# Reading a minibinder interface, side chain by side chain

The starting design is a 73-residue minibinder that rests two helices against its target, phosphoenolpyruvate--glycerone phosphotransferase.

Target sequence, possibly a single domain of the protein: MIGLVIVSHSFLIAEGTKELALQMADPALKIIAAGGTSDGKLGTDMKKIKSAIEKVNGPEGVLILTDLGSSVLTTEMVIDMLDEDNKDISKIKIANAPLVEGSVVAAVEASFGKDIFSIKKTVENIVIKKVPI

Starting design: GLSPKQLKKKAAASLRKRAKALVDEAPSEERGHQIVRQLIDARLRIAGMIDEEGLTEAQVDAEVDRAIEKIAQ

Predicted structure:
């Protein structure tokens, strides 16, 4: 089963997204939120993200959902650091997907036992249609 | 009887297990994605009913059955 990491500039956004995704998740699915800085401010924290990736330790891979573009940049730097430390990063992927919708769909798909590449493709093709005509 | 939290957990497990069977048998990838979205909507709707209406366990089971029947169409 893959693991999920939820990255946000906000601690509360990441924790809330995790809470919602867990309602859809198989109890065995590991979801770790890495939002805000370690001192409780708005921003991203490379140590929190790295720790989340390592702790979720999904043998089938780690899929990462992010809020804003700088969360992607910070996460890419963390993945580069893992690669430089000779960690296998081949199944550590960032989904270019809406944070909330992507995390909930990813939790369901992961709970179904789908592979990381399939799940990444699925959430990246999410079309947001919330407003009626 | 079960608490609202326990009812939601039971409903989620049943919905997930039964919807997975429908996804595994889906004739296309697109139909499988549609089933997942219907599952998410059903889960959230039933959770809201449990909180707002105070459903019994039997009523929750009936709502899960109806949701799965609709998804299977």
């Amino acid at each position: 089963m893959i693991g999920l990491v939820i990255v946000s500039h906000s601690f509360l956004i990441a924790e809330g997204t995790k809470e919602l995704a867990l309602q859809m998740a198989d109890p065995a699915l590991k979801i770790i939120a890495a939002g805000g800085t370690s001192d409780g401010k708005l921003g991203t924290d490379m140590k929190k993200i790295k720790s989340a990736i390592e702790k979720v330790n999904g043998p089938e891979g780690v899929l990462i959902l992010t809020d804003l573009g700088s969360s992607v940049l910070t996460t890419e730097m963390v993945i580069d650091m893992l690669d430089e430390d000779n960690k296998d990063i081949s199944k550590i992927k960032i989904a270019n997907a809406p944070l909330v919708e992507g995390s909930v769909v990813a939790a369901v798909e992961a709970s179904f036992g789908k592979d990381i590449f399939s799940i990444k493709k699925t959430v990246e093709n999410i079309v947001i249609k919330k407003v009626p005509i | 009887g079960l608490s609202p939290k326990q009812l939601k957990k039971k409903a989620a497990a049943s919905l997930r297990k039964r919807a997975k069977a429908l996804v595994d048998e889906a004739p296309s990838e697109e139909r499988g994605h549609q089933i997942v979205r219907q599952l998410i909507d059903a889960r959230l709707r039933i959770a809201g009913m449990i909180d707002e209406e105070g459903l019994t366990e039997a009523q929750v089971d009936a709502e899960v059955d109806r949701a799965i029947e609709k998804i299977a169409q």

From binder helix 1, Arg16 hydrogen-bonds to the backbone of target Ala25, while Lys20 and Val23 lean against target Phe112. Helix 2 lays Val36, Leu39 and Ile40 across a hydrophobic patch around target Val108. On either side, binder His33 and Arg43 hydrogen-bond to target Thr122 and Gln23, respectively.

Every structure and binding outcome described here is computed rather than measured.

## 1. p.His33Leu

Q: What happens when leucine replaces histidine in binder helix 2?

A: p.His33Leu outperforms the start in silico and becomes the working design. The hydrogen bond to target Thr122 gives way to contacts with Val105 and Ile126, suggesting that this spot suits a nonpolar side chain. Elsewhere, binder Glu29 gains a salt bridge to target Lys121.

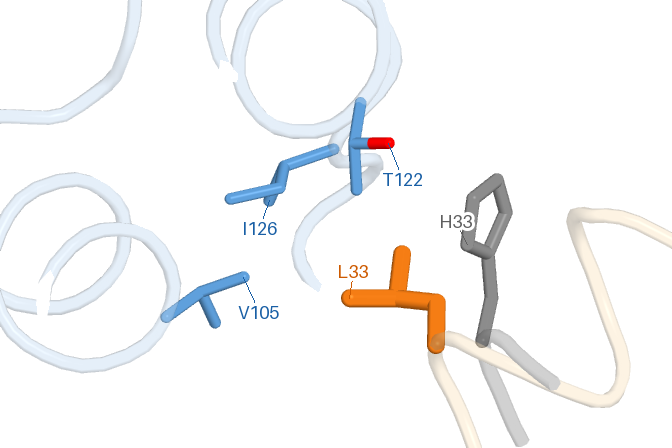
The p.His33Leu site, with the old side chain gray, the new one orange, and target Val105, Thr122 and Ile126 blue. Dashes in these pictures mark polar contacts in a single prediction; a bond that most other predictions lack is treated as absent in the text.

## 2. p.Ile40Leu

Q: Does branching matter at position 40 of binder helix 2?

A: p.Ile40Leu scores below the working design. The side chain still touches target Val104 but trades Val108 for Leu20. Since the two residues are isomers, shape is the likely cause: isoleucine branches nearer the backbone and may fit these valines better.

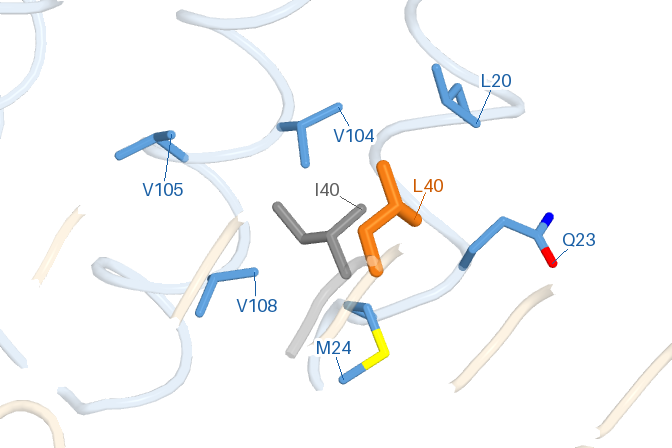
p.Ile40Leu among target Leu20, Val104, Val105 and Val108.

## 3. p.Arg16Leu

Q: How does leucine compare with arginine in binder helix 1?

A: p.Arg16Leu is predicted to be tolerated, and the working design keeps arginine. Hydrogen bonds to the backbone of target Met24 and Ala25 disappear, while leucine settles against Val108 and Ser111. The new packing may offset the lost polar contacts.

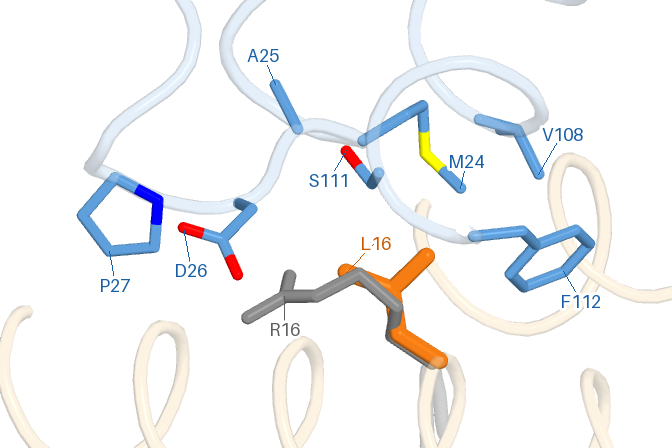
p.Arg16Leu with target Met24, Ala25, Val108 and Ser111.

## 4. p.Leu44Phe

Q: What does an aromatic ring do at position 44 of binder helix 2?

A: p.Leu44Phe is expected to enhance affinity and joins the working design. Phenylalanine meets the same target residues as leucine, Leu20 and Gln23, perhaps covering them more fully. Binder Leu39 and Ile40 also pick up contacts with target Val108 and Met24, respectively.

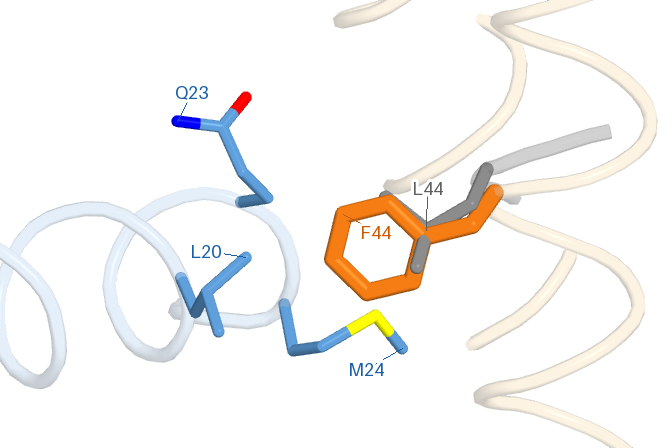
p.Leu44Phe beside target Leu20, Gln23 and Met24.

## 5. p.Arg16Tyr

Q: How does tyrosine fare at binder position 16?

A: Predicted binding is reduced with p.Arg16Tyr. Tyrosine hydrogen-bonds to the target backbone at Met24 but not Ala25, and binder Arg43 loses its bond to the backbone of target Gln23. A rigid ring may be harder to accommodate here than arginine or leucine.

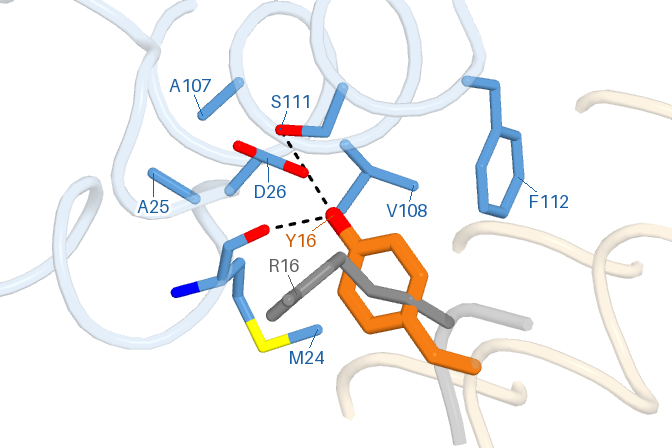
p.Arg16Tyr near target Met24, Ala25 and Phe112.

## 6. p.Val23Leu

Q: What follows from lengthening Val23 in binder helix 1?

A: p.Val23Leu scores far below the working design. Leucine keeps target Phe112 and reaches Lys114, but binder Leu39 and Ile40 let go of target Val108 and Met24. The extra bulk may disturb how the neighboring helix sits.

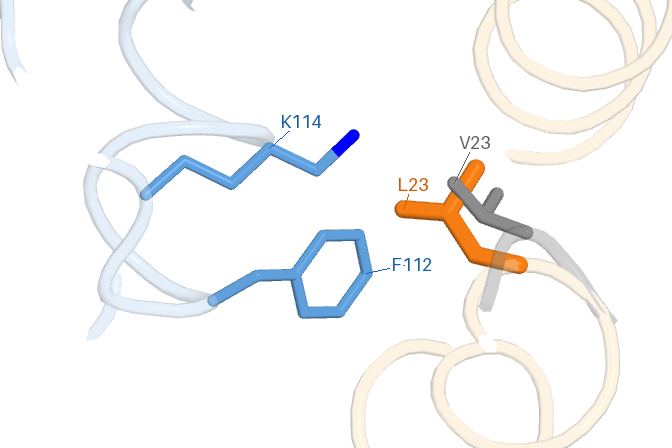
p.Val23Leu with target Phe112 and Lys114.

## 7. p.Leu39Ala

Q: What if Leu39 in binder helix 2 becomes alanine?

A: p.Leu39Ala is predicted to be advantageous and is carried forward. Leucine lies against target Met24 and Val108, whereas alanine only grazes Met24. Binder Val36 now reaches target Phe112, so the smaller residue may let its neighbors settle, though the contacts alone do not explain the gain.

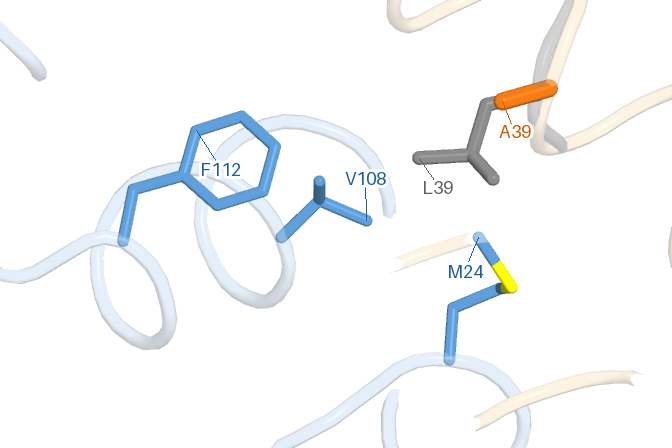
p.Leu39Ala facing target Met24, Val108 and Phe112.

## 8. p.Glu29Phe

Q: How does phenylalanine compare with Glu29 in binder helix 2?

A: p.Glu29Phe underperforms in silico. The ring contacts target Lys121, Thr122 and Asn125 but cannot form glutamate's salt bridge to Lys121, which probably contributes to the drop. Binder Leu33 also loses target Val105, and binder Arg37 its salt bridge to target Glu101.

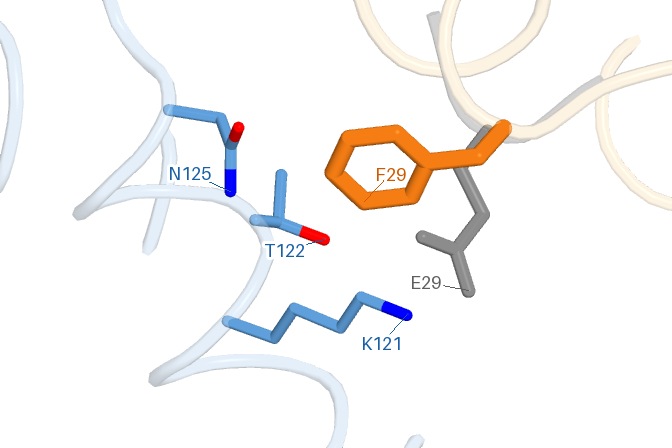
p.Glu29Phe alongside target Lys121, Thr122 and Asn125.

## 9. p.Arg43Gln

Q: What does glutamine do in place of Arg43 in binder helix 2?

A: p.Arg43Gln is expected to reduce affinity. Contact with target Met24 survives, but the hydrogen bonds to the backbone and side chain of target Gln23 do not. Glutamine can donate such bonds, yet may be too short to make them here.

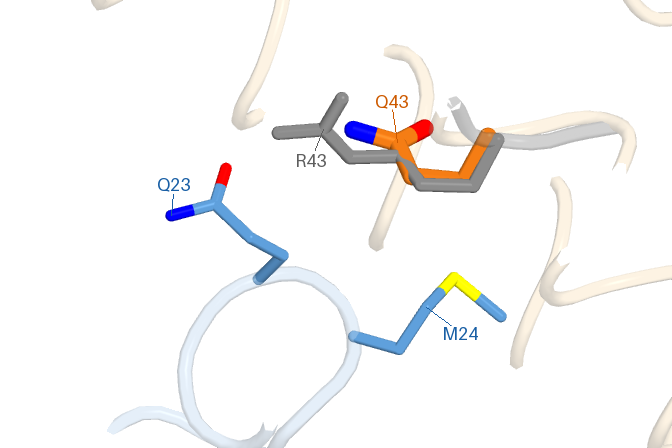
p.Arg43Gln with target Gln23 and Met24.

## 10. p.Arg37Lys

Q: Are lysine and arginine interchangeable at position 37 of binder helix 2?

A: Predicted binding is essentially unchanged by p.Arg37Lys, and arginine stays. Arginine forms a salt bridge with target Glu101 and a hydrogen bond to the Val127 backbone, while lysine merely brushes Ile126 and Val127. Those polar links apparently add little, perhaps because water competes for them.

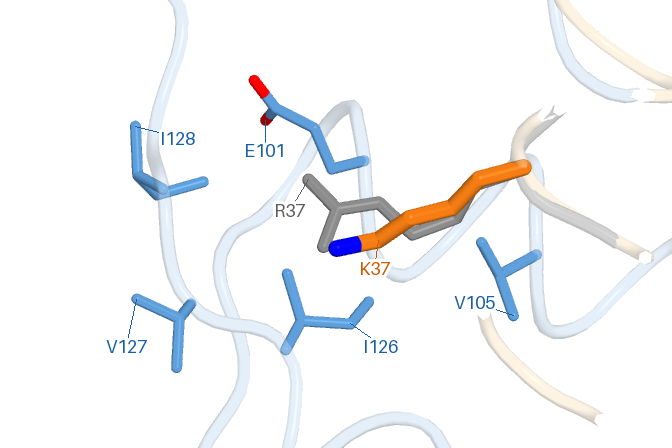
p.Arg37Lys near target Glu101, Ile126 and Val127.

## 11. p.Arg43Glu

Q: What is the effect of reversing the charge at binder position 43?

A: p.Arg43Glu is predicted to be severely damaging. Like glutamine, glutamate touches target Met24 and lacks the bonds to Gln23. Its larger penalty therefore seems to come from the negative charge, a poor partner for backbone carbonyl oxygens.

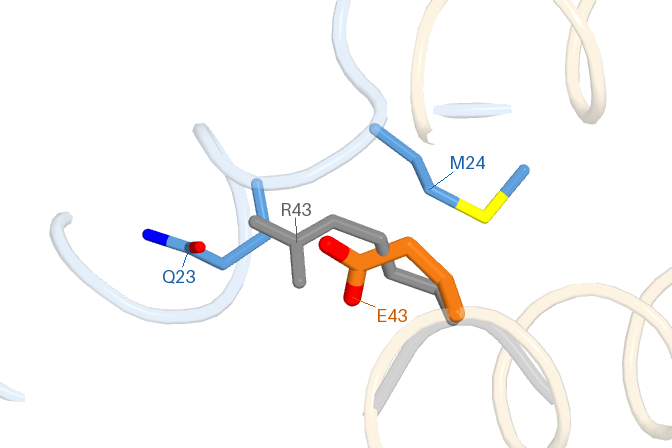
p.Arg43Glu beside target Gln23 and Met24.

## 12. p.Val36Leu

Q: How does the interface respond to leucine at position 36 of binder helix 2?

A: p.Val36Leu scores below the working design. Valine nestles among target Val105, Val108 and Phe112. Leucine keeps Phe112 but leaves the valines for charged Glu109, suggesting that it is too long for this hydrophobic niche.

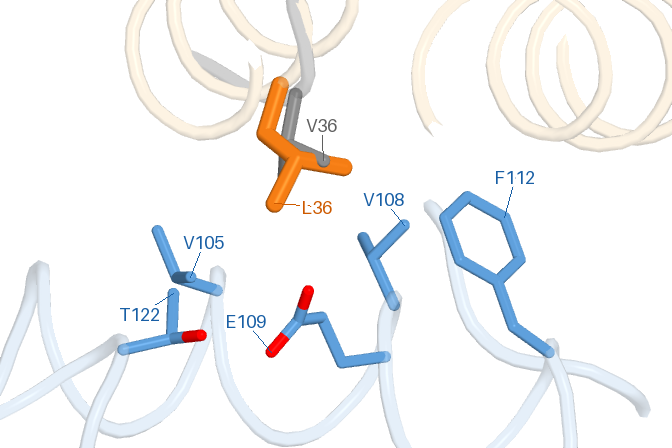
p.Val36Leu among target Val105, Val108, Glu109 and Phe112.

## 13. p.Glu29Asp

Q: Does the length of the acid at binder position 29 matter?

A: p.Glu29Asp scores about level with the working design and is not adopted. Aspartate preserves the salt bridge to target Lys121, although binder Arg37 loses its own to target Glu101. Set beside the phenylalanine variant, this suggests that charge matters more than reach.

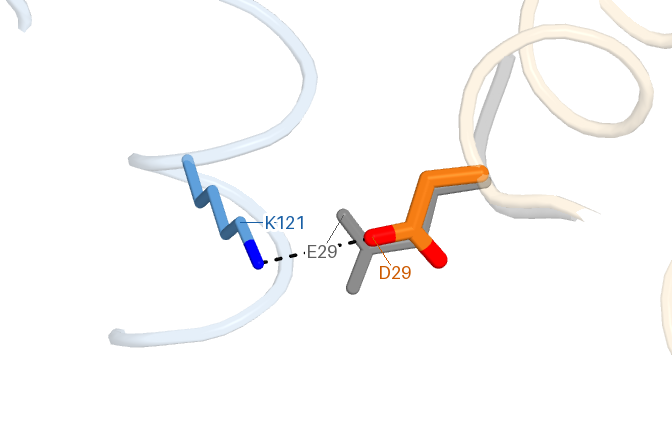
p.Glu29Asp with target Lys121.

## 14. p.Arg16Trp

Q: What happens with tryptophan at binder position 16?

A: p.Arg16Trp underperforms by a wide margin in silico. The indole touches target Met24 and Phe112 but makes none of arginine's backbone hydrogen bonds. Leucine also lacks them and is tolerated, so ring bulk is the likelier problem.

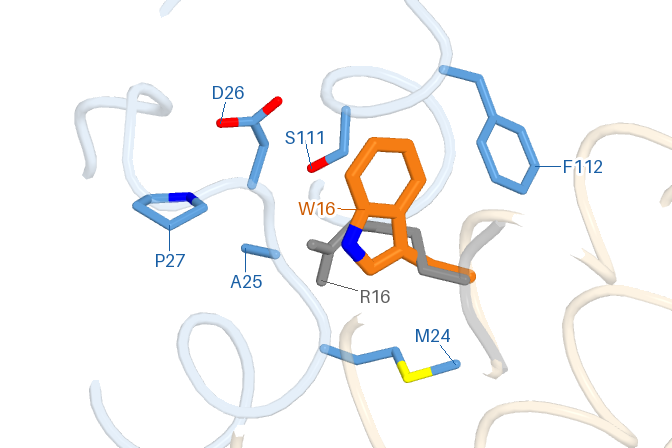
p.Arg16Trp near target Met24, Ala25, Asp26 and Phe112.

## 15. p.Arg37Met

Q: How does uncharged methionine fare at binder position 37?

A: p.Arg37Met leaves predicted binding about the same, and the working design stands. The links to target Glu101 and Val127 vanish, leaving only a glancing contact with Val105. As with lysine, they appear dispensable.

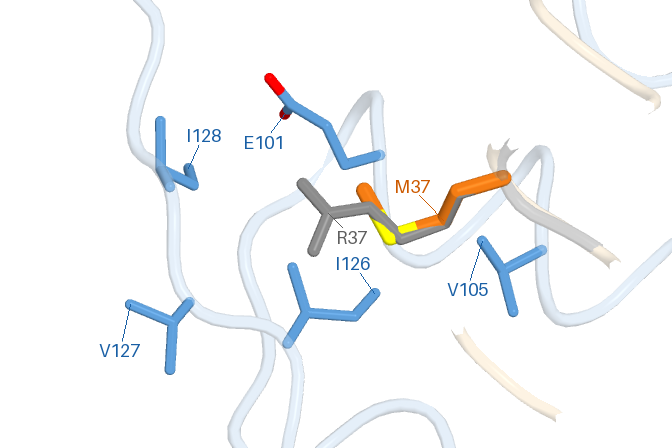
p.Arg37Met alongside target Glu101, Val105 and Val127.

## 16. p.Arg16Asp

Q: What does aspartate do at binder position 16?

A: Predicted binding is sharply reduced with p.Arg16Asp. The binder cannot be placed reliably, so there are no new contacts to interpret. Plausibly, a short acid is ill suited to the target backbone carbonyls and Asp26 that arginine approaches.

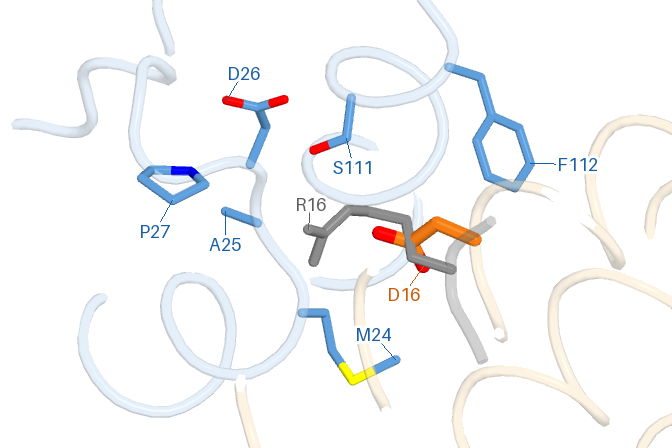
p.Arg16Asp with target Met24, Ala25 and Asp26.

## The resulting design and the target's preferences

The best design overall is p.His33Leu/p.Leu39Ala/p.Leu44Phe. It far outperforms the start in silico, and its interface is predicted with confidence.

Final sequence: GLSPKQLKKKAAASLRKRAKALVDEAPSEERGLQIVRQAIDARFRIAGMIDEEGLTEAQVDAEVDRAIEKIAQ

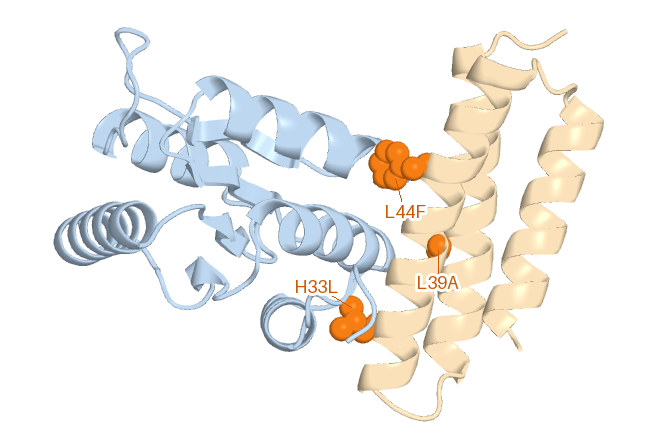
The whole final complex, with the target pale blue, the binder pale orange, and side chains that differ from the start as orange spheres.

The predictions favor a closely fitted hydrophobic face on binder helix 2. That means leucine at 33 against target Val105 and Ile126, beta-branched Val36 and Ile40 over the patch around target Val108, and phenylalanine at 44 against target Leu20 and Gln23. Smaller residues do better than leucine at binder positions 39 (alanine) and 23 (valine).

Around that core, they favor binder Arg43 bonding to target Gln23 and an acid at binder position 29 facing target Lys121. Binder position 16 accepts arginine or leucine, while 37 tolerates both lysine and methionine.

The binder changes they disfavor are leucine at 23, 36 or 40, tyrosine or tryptophan at 16, phenylalanine at 29, glutamine at 43, and negative charge at 16 or 43.